# Designing an antibody against nitrogen regulatory protein P-II

The target is bacterial nitrogen regulatory protein P-II: MKRMKKIEVVIDTIHLEHLISLLENRGFTGYTVIKDVYGKGERGLMIGDEVTGVFQNSYLFTICEEQQLNDVIEDLRKMLKKYGGVCIVSDVDWLIH

The starting antibody Fv, numbered sequentially along each chain, is: VH: QVQLVQSGAEVKKPGASVKVSCKASGYTFTDNHMNWMRQAPGQGLEWMGWIAEDTGVTKYADKFQGRVTFTLDTSISTAYMELSRLRSDDTAVYYCARGKGLDITSFHYWGQGTLVTVSS VL: DVVMTQSPLSLPVTLGQPASISCRSSQSLQYSPGINLLHWYLQKPGQSPQLLIYKASNRASGVPDRFSGSGSGTDFTLKISRVEAEDVGVYYCMQYHELPATFGQGTKLEIK

Predicted starting complex, target first:
């Protein structure tokens, strides 16, 4: 078992490729995407400006070390501030075999 | 007003590289992507990829992966496209273009185009 | 890659008459209900492309109201109610629903 960080992001699908490119540029080697997710939350209905339309969201998670998180967190924060969405960071134990 | 001004025409030999500039005015790079397209003589438009103005990260069309590099110099609001190992079929007009505001999907602003001719 | 097919590829039109251009995609371009990531550009002779219609039906700033777009899913249409001499050029549809962004082959509109 190795202690790692898990980054989970829900964003507008139109910005998914930007998120993926950011992670790859910062040396992330793996991630998992689920497209067409649905949920309810205050920001999910009002991403960015006062938008009332239906949006298509995607969920992404990735596992990384703390240094990788530190290398990307400010760019993630800027992206989410601009485009809306949710980012959650948690500690996880990675099963090594 | 937003304006994109590209560098002048280039003539290159096969195997060389070319670097095209796209200088933006009327805003500071923050909110959109700079896209690059090309158009061979008498042909249609082909998307090459984009560079995100805020993060500098890139997405390249697979066809150009490994030969093209997009960069930014934010201090002078300029984007660059470099294409290496040029071939005669890279002869084209190269365009930069970007969206308006936070809409990255439609290209509201276009540069004037840069003709790159590759001949022996 | 999403294939964009335009019809016709050559469109001679008499001044003052209507014109219609079709664009079909190999996949749905619907991002969400009522939103399709399909855009139309005009490239006038000797110029760079300019945006006419974005998201299937919205006119870009400064575009005359004789231009209109319609359609959804895989089938889209650009209409010009009365062709003027300044409308000559090549019309392209483009999808941004899936990268790489792809263009139709172009429709060359000429005055006959």
């Amino acid at each position: 078992m190795k202690r790692m960080k898990k980054i989970e992001v829900v964003i507008d699908t139109i910005h998914l490729e930007h998120l993926i490119s950011l992670l790859e540029n910062r040396g992330f080697t793996g991630y998992t995407v689920i497209k067409d997710v649905y949920g309810k939350g205050e920001r999910g209905l009002m991403i960015g400006d006062e938008v009332t339309g239906v949006f298509q969201n995607s969920y992404l998670f990735t596992i990384c070390e703390e240094q990788q998180l530190n290398d990307v967190i400010e760019d993630l924060r800027k992206m989410l501030k601009k485009y809306g969405g949710v980012c959650i960071v948690s500690d996880v134990d990675w099963l090594i075999h | 007003q937003v304006q994109l001004v590209q560098s002048g025409a280039e003539v290159k030999k096969p195997g060389a590289s070319v670097k095209v500039s796209c200088k933006a005015s009327g805003y500071t790079f923050t909110d959109n992507h700079m896209n690059w397209m090309r158009q061979a003589p008498g042909q249609g438009l082909e998307w090459m990829g984009w560079i995100a103005e805020d993060t500098g990260v890139t997405k390249y069309a697979d066809k150009f992966q490994g030969r093209v590099t997009f960069t930014l110099d934010t201090s002078i609001s300029t984007a660059y496209m470099e294409l290496s190992r040029l071939r005669s079929d890279d002869t084209a007009v190269y365009y930069c273009a970007r969206g308006k505001g936070l809409d990255i999907t439609s290209f509201h602003y276009w540069g004037q185009g840069t003709l790159v001719t590759v001949s022996s | 890659d999403v294939v964009m097919t335009q019809s016709p590829l050559s469109l001679p039109v008499t001044l003052g008459q209507p014109a219609s251009i079709s664009c079909r995609s190999s996949q749905s371009l619907q991002y969400s209900p009522g939103i399709n990531l399909l855009h139309w550009y005009l490239q006038k002779p000797g110029q760079s492309p300019q945006l006419l219609i974005y998201k299937a039906s919205n006119r870009a700033s400064g575009v005359p109201d004789r231009f209109s777009g319609s359609g959804s899913g895989t089938d889209f249409t650009l209409k010009i109610s009365r062709v003027e001499a300044e409308d000559v050029g090549v019309y392209y549809c483009m999808q941004y629903h899936e990268l790489p962004a792809t263009f139709g082959q172009g429709t060359k509109l000429e005055i006959k």

All structures and binding effects here are computed, and only experiments could confirm them.

## Around the target's E17, H18 and K82

The first mutant changes W to Q at position H:50, K to S at H:59 and Y to N at L:96 (H: and L: mark the heavy and light chains; unprefixed residues are the target's). In the starting design, our first parent, H:W50 rests against E17 and H18, H:K59 forms a salt bridge with E17, and L:Y96 grazes I14. The combination is predicted to destabilize the complex greatly, and no reliable binding geometry emerges. Losing both an aromatic surface and a charge pair is a plausible cause, though no single mutation can be blamed.

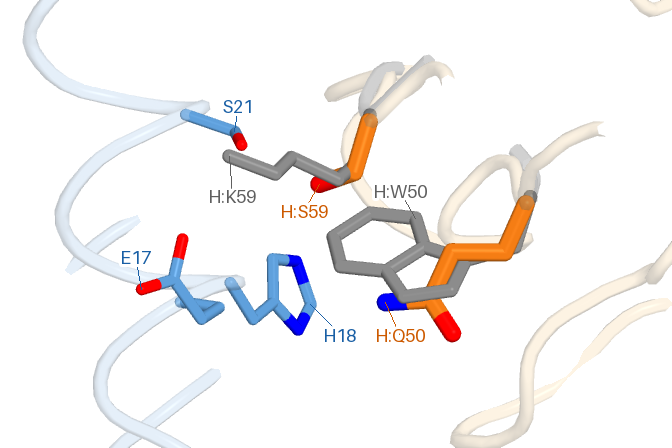
W to Q at H:50 and K to S at H:59 are overlaid on the parent's pose, with old side chains gray, new ones orange and target residues E17, H18 and S21 blue. In every panel, a dashed line is a polar contact in that particular model; the text goes by what most predictions agree on, which may be fewer bonds.

The next mutant changes D to V at position H:31, where the aspartate lightly contacts K82 and Y83. Strong destabilization is predicted, so the parent stays. The mutant cannot be placed with confidence. Such faint contacts do not explain the loss, although the acid may attract K82 from a distance.

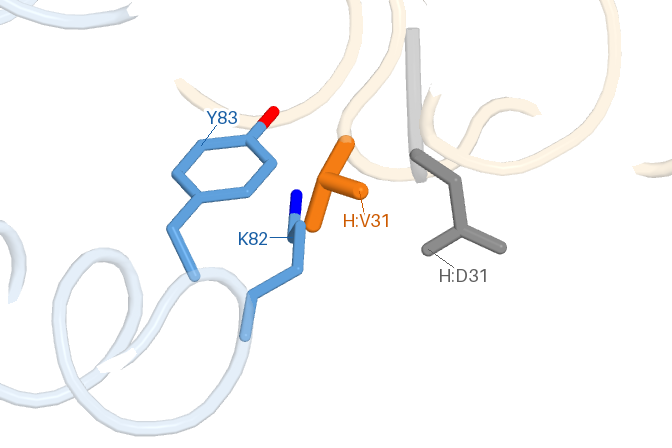
D to V at H:31 is overlaid on the parent's pose near target K82 and Y83.

Now consider T to L at position H:55, in CDR-H2. The threonine hydrogen-bonds to H18 and lies against D75. Predicted stability is about unchanged, and the mutation is not kept. Leucine still meets D75, but the bond to H18 disappears, as does a backbone hydrogen bond between H:T58 and S21. Neither bond appears essential here.

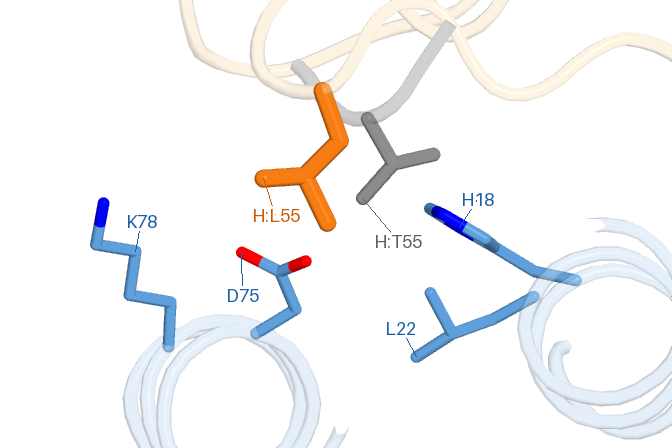
T to L at H:55 is shown with target H18, L22, D75 and K78.

Changing T to I at position H:55 replaces the same partner of H18 and D75 with a side chain that is similarly branched but nonpolar. This is predicted to neither stabilize nor destabilize the complex appreciably, and threonine remains. Isoleucine only brushes H18, L22 and D75, and H:A52 loses its packing against H18. The position seems tolerant of aliphatic residues.

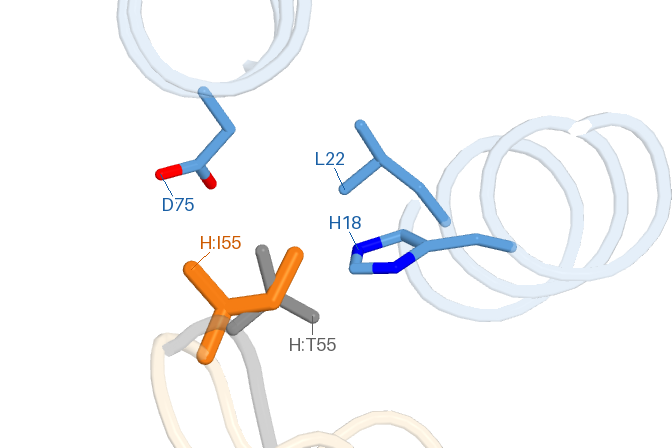
T to I at H:55 is shown with target H18, L22 and D75.

## The CDR-L1 edge

In the light chain, a mutant changes S to N at position L:32, where serine just reaches V54. The mutation is predicted to stabilize the complex, and this mutant becomes the parent. Asparagine lightly contacts both V54 and F55, while H:T55 loses its packing against D75. The longer side chain may fit this edge better, but the contacts offer only a weak explanation.

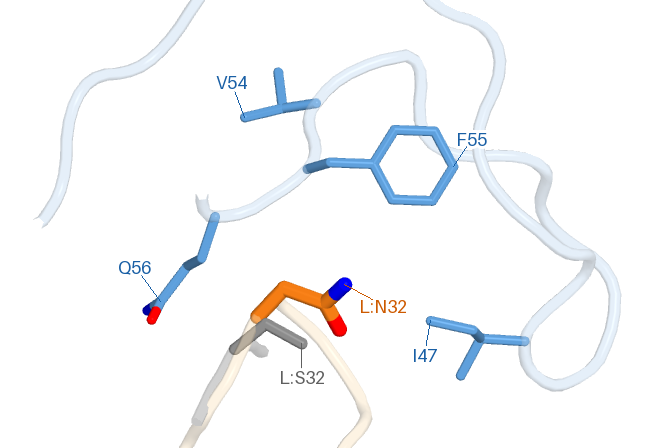
S to N at L:32 is shown with target I47, V54, F55 and Q56.

## CDR-H2 and the other heavy-chain loops

Three mutations come together next: A to S at position H:52, V to T at H:57 and T to Y at H:58. In the parent, H:A52 sits against H18, H:V57 covers S21, L22 and N25, and H:T58 makes a backbone hydrogen bond with S21. The set is predicted to stabilize the complex, and all three are carried forward.

H:S52 only skims H18, while H:T57 fits against H18, S21 and L22. H:Y58 lies along N25 and makes a backbone hydrogen bond with it. Elsewhere, H:T55 regains D75, but a salt bridge from H:D31 to K82 is lost, along with the packing of H:W50 against E17 and H:I104 against I14. A better fit along the target helix may outweigh these losses, though the credit cannot be divided.

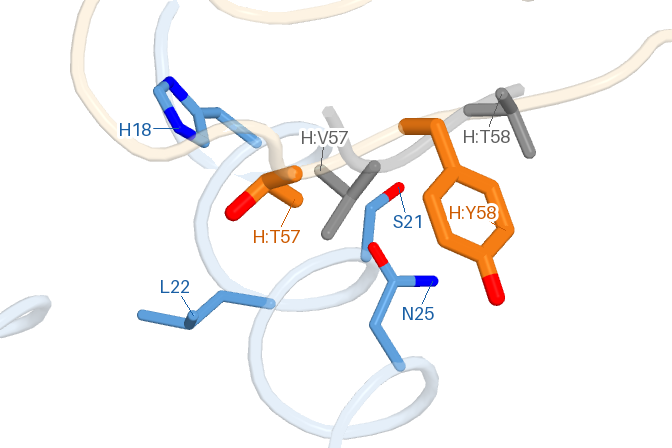
V to T at H:57 and T to Y at H:58 are shown with target H18, S21, L22 and N25.

The following mutant changes T to S at position H:57, Y to F at H:58 and D to I at H:103. The threonine contacts H18, S21 and L22, the tyrosine holds N25, and the aspartate sits near the like-charged D49. A large destabilization is predicted, and the set is dropped. With no dependable structure, we can only suggest that losing a methyl and a hydroxyl, or altering CDR-H3, costs more than any relief of repulsion gains.

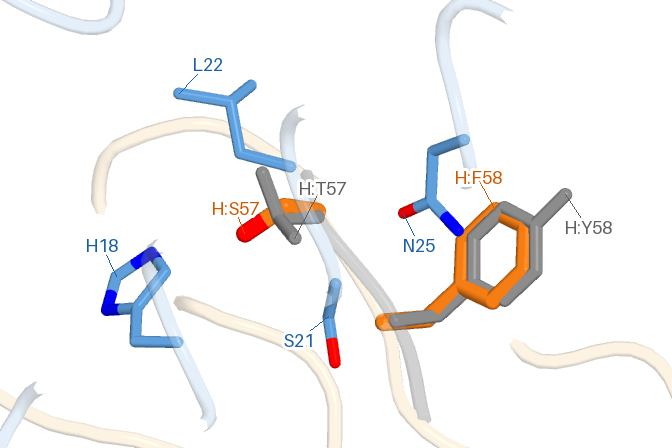
T to S at H:57 and Y to F at H:58 are overlaid on the parent's pose beside target H18, S21, L22 and N25.

Another combination is H to F at position H:33, T to Y at H:57 and D to S at H:103. H:H33 leans on H18 and hydrogen-bonds to it, H:T57 meets H18, S21 and L22, and H:D103 lies near D49. These mutations are predicted to destabilize the complex severely, so the parent stands. The binding geometry is uncertain. Tyrosine may be too bulky for the threonine's space, but the other changes could also contribute.

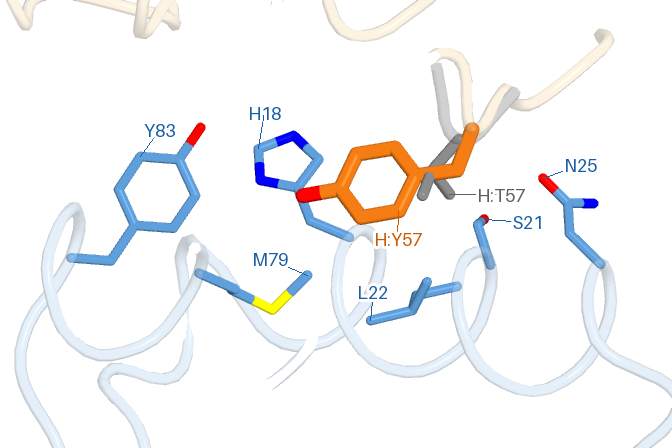
T to Y at H:57 is shown with target H18, S21, L22, N25, M79 and Y83.

D to V at position H:31 is now made in this parent, where the aspartate has only glancing contact with K82 and Y83. The prediction is again strong destabilization, without a trustworthy placement, and aspartate stays. The repeat suggests that its charge or polarity matters more than its contacts imply.

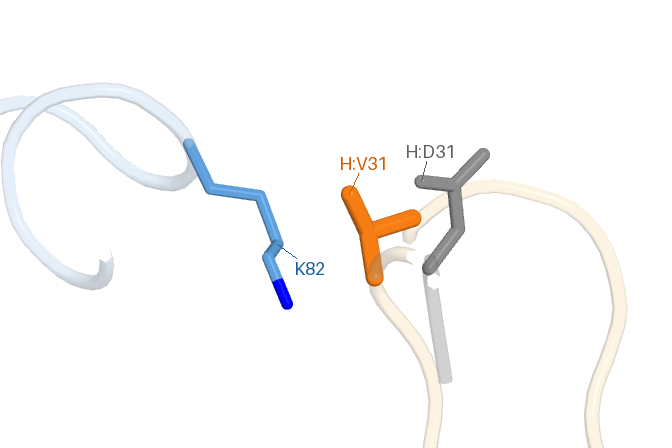
D to V at H:31 is overlaid on the parent's pose near target K82.

Changing Y to T at position H:58 restores the starting residue in place of the ring that lies along N25. This is predicted to destabilize the complex greatly and is not retained. No convincing arrangement is found. Threonine was acceptable alongside H:A52 and H:V57, so the loop with H:S52 and H:T57 seems to depend on tyrosine. A residue's value can change with its neighbors.

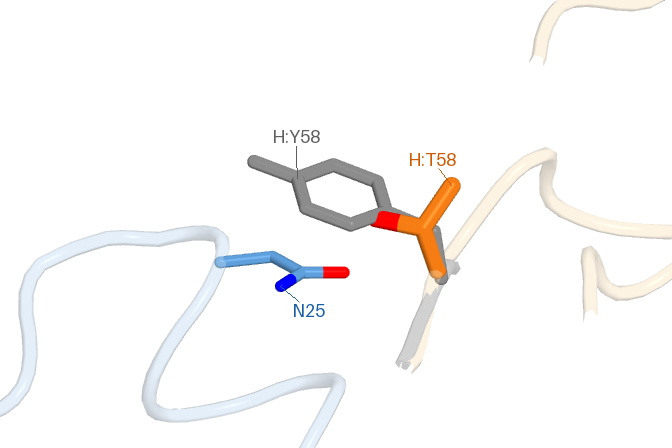
Y to T at H:58 is overlaid on the parent's pose beside target N25.

Next comes S to D at position H:52, where serine makes marginal contact with H18. The mutation is predicted to stabilize the complex and enters the parent. Aspartate presses against H18 and forms a salt bridge with K82, the likely source of the gain. In the light chain, L:N32 settles against F55, while L:Y31 loses a hydrogen bond to the Q56 backbone.

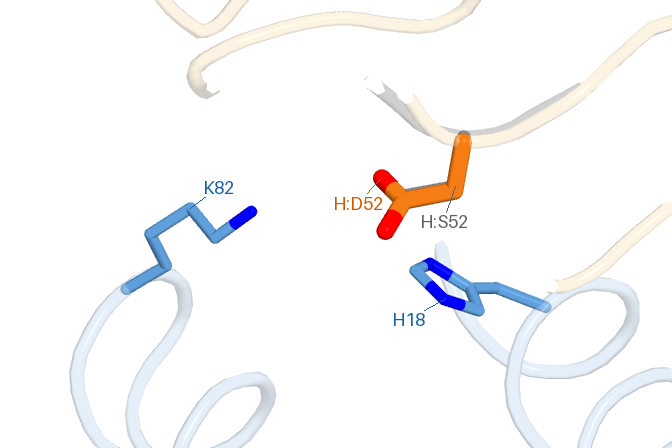
S to D at H:52 is shown with target H18 and K82.

With H:D52 present, D to V at position H:31 replaces an aspartate that grazes only Y83. It is predicted to destabilize the complex, less drastically than before, and is discarded. Valine brushes K82 and Y83. Perhaps the added acid near K82 partly cushions the loss of this one.

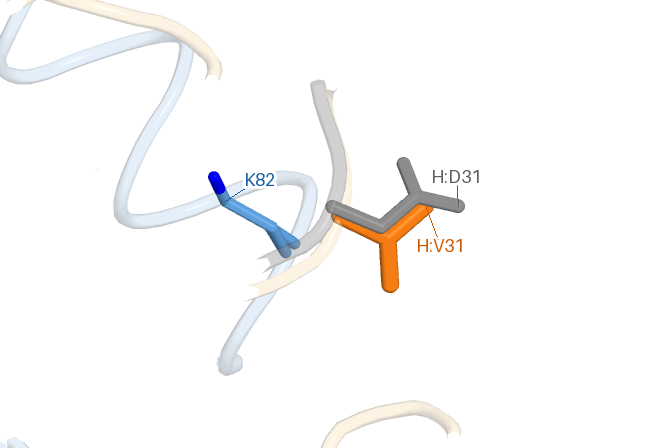
D to V at H:31 is shown with target K82.

Y to L at position H:58 exchanges the aromatic partner of N25 for an aliphatic one. Severe destabilization is predicted, and tyrosine stays. The mutant has no well-defined pose, but together with the threonine result it suggests that the broad phenolic side chain supplies something smaller residues cannot.

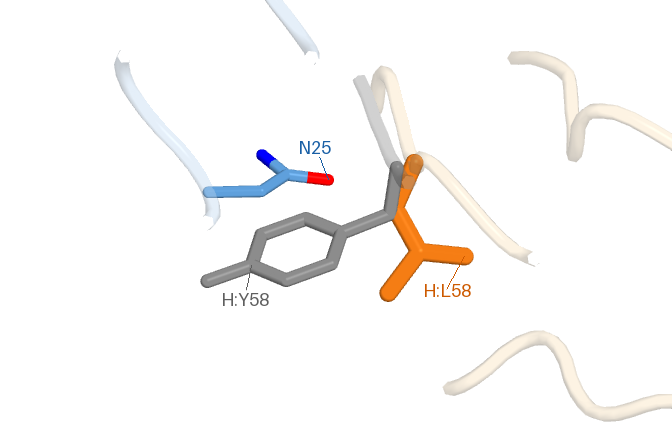
Y to L at H:58 is overlaid on the parent's pose beside target N25.

## CDR-L1 and CDR-H1

N to W at position L:32 replaces the asparagine resting against F55. This mutation is predicted to destabilize the complex, so it is left out. Tryptophan lies against V54 instead, and L:L37 gains contact with I14. The large ring may shift the loop away from a better fit at F55.

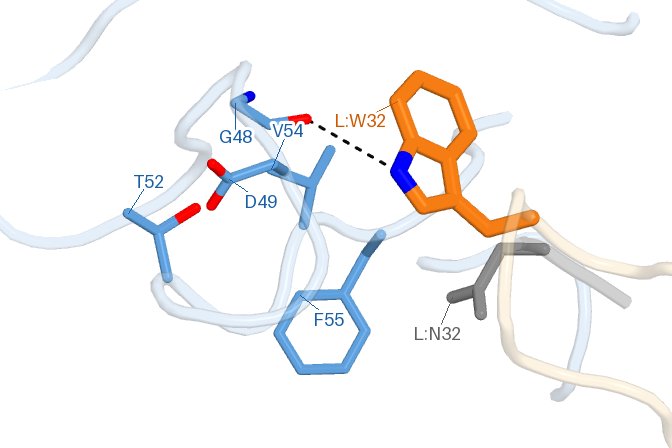
N to W at L:32 is shown with target G48, D49, T52, V54 and F55.

H to L at position H:33 replaces a histidine that hydrogen-bonds to H18. Predicted stability is essentially the same, and the parent is retained. Leucine scarcely reaches H18, and L:N32 loses its packing against F55. However, H:D52 now hydrogen-bonds to H18 and H:W50 meets S21, which may compensate.

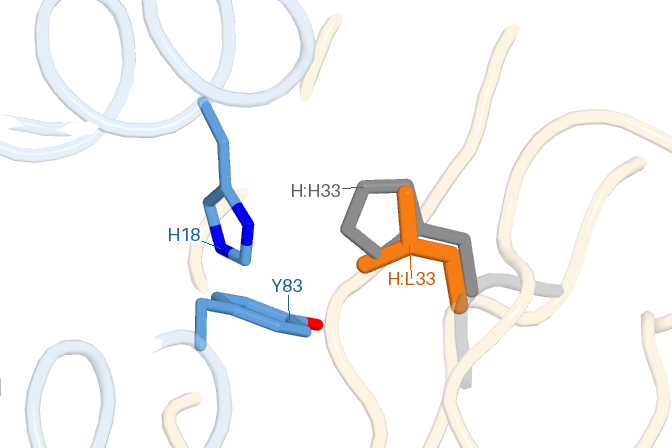
H to L at H:33 is shown with target H18 and Y83.

## The whole interface

The best design overall is: VH: QVQLVQSGAEVKKPGASVKVSCKASGYTFTDNHMNWMRQAPGQGLEWMGWIDEDTGTYKYADKFQGRVTFTLDTSISTAYMELSRLRSDDTAVYYCARGKGLDITSFHYWGQGTLVTVSS VL: DVVMTQSPLSLPVTLGQPASISCRSSQSLQYNPGINLLHWYLQKPGQSPQLLIYKASNRASGVPDRFSGSGSGTDFTLKISRVEAEDVGVYYCMQYHELPATFGQGTKLEIK

It carries S to N at L:32, A to D at H:52 (by way of serine), V to T at H:57 and T to Y at H:58. Together these are predicted to stabilize the complex greatly relative to the start, with moderate confidence in the modelled interface.

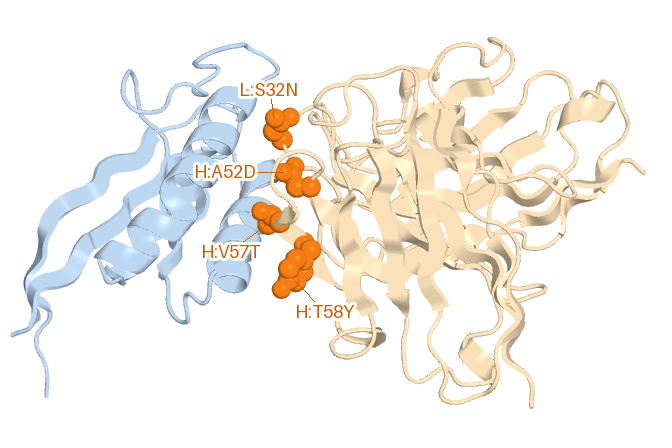
The final complex is shown with the target pale blue, the antibody pale orange and side chains that differ from the start as orange spheres.

The predictions favor acidic residues around the target's K82: H:D52 and H:D54 form salt bridges, and H:D31 is preferred to valine. Along the helix from H18 to N25, they favor a compact H:T57 paired with tyrosine at H:58. Beside F55, asparagine at L:32 is preferred to serine or tryptophan.

Other modelled contacts were not tested individually. These include aromatic H:W50 against H18, positive H:K59 with E17, L:Y31 bonded to D12, and nonpolar H:L102 and H:I104 against Y83 and H15, respectively.

Leucine at H:33 or H:55, or isoleucine at H:55, offers no predicted gain. The predictions argue against valine at H:31, threonine or leucine at H:58 in the remodelled loop, tryptophan at L:32, and replacing H:W50, H:K59 and L:Y96 together with smaller polar residues.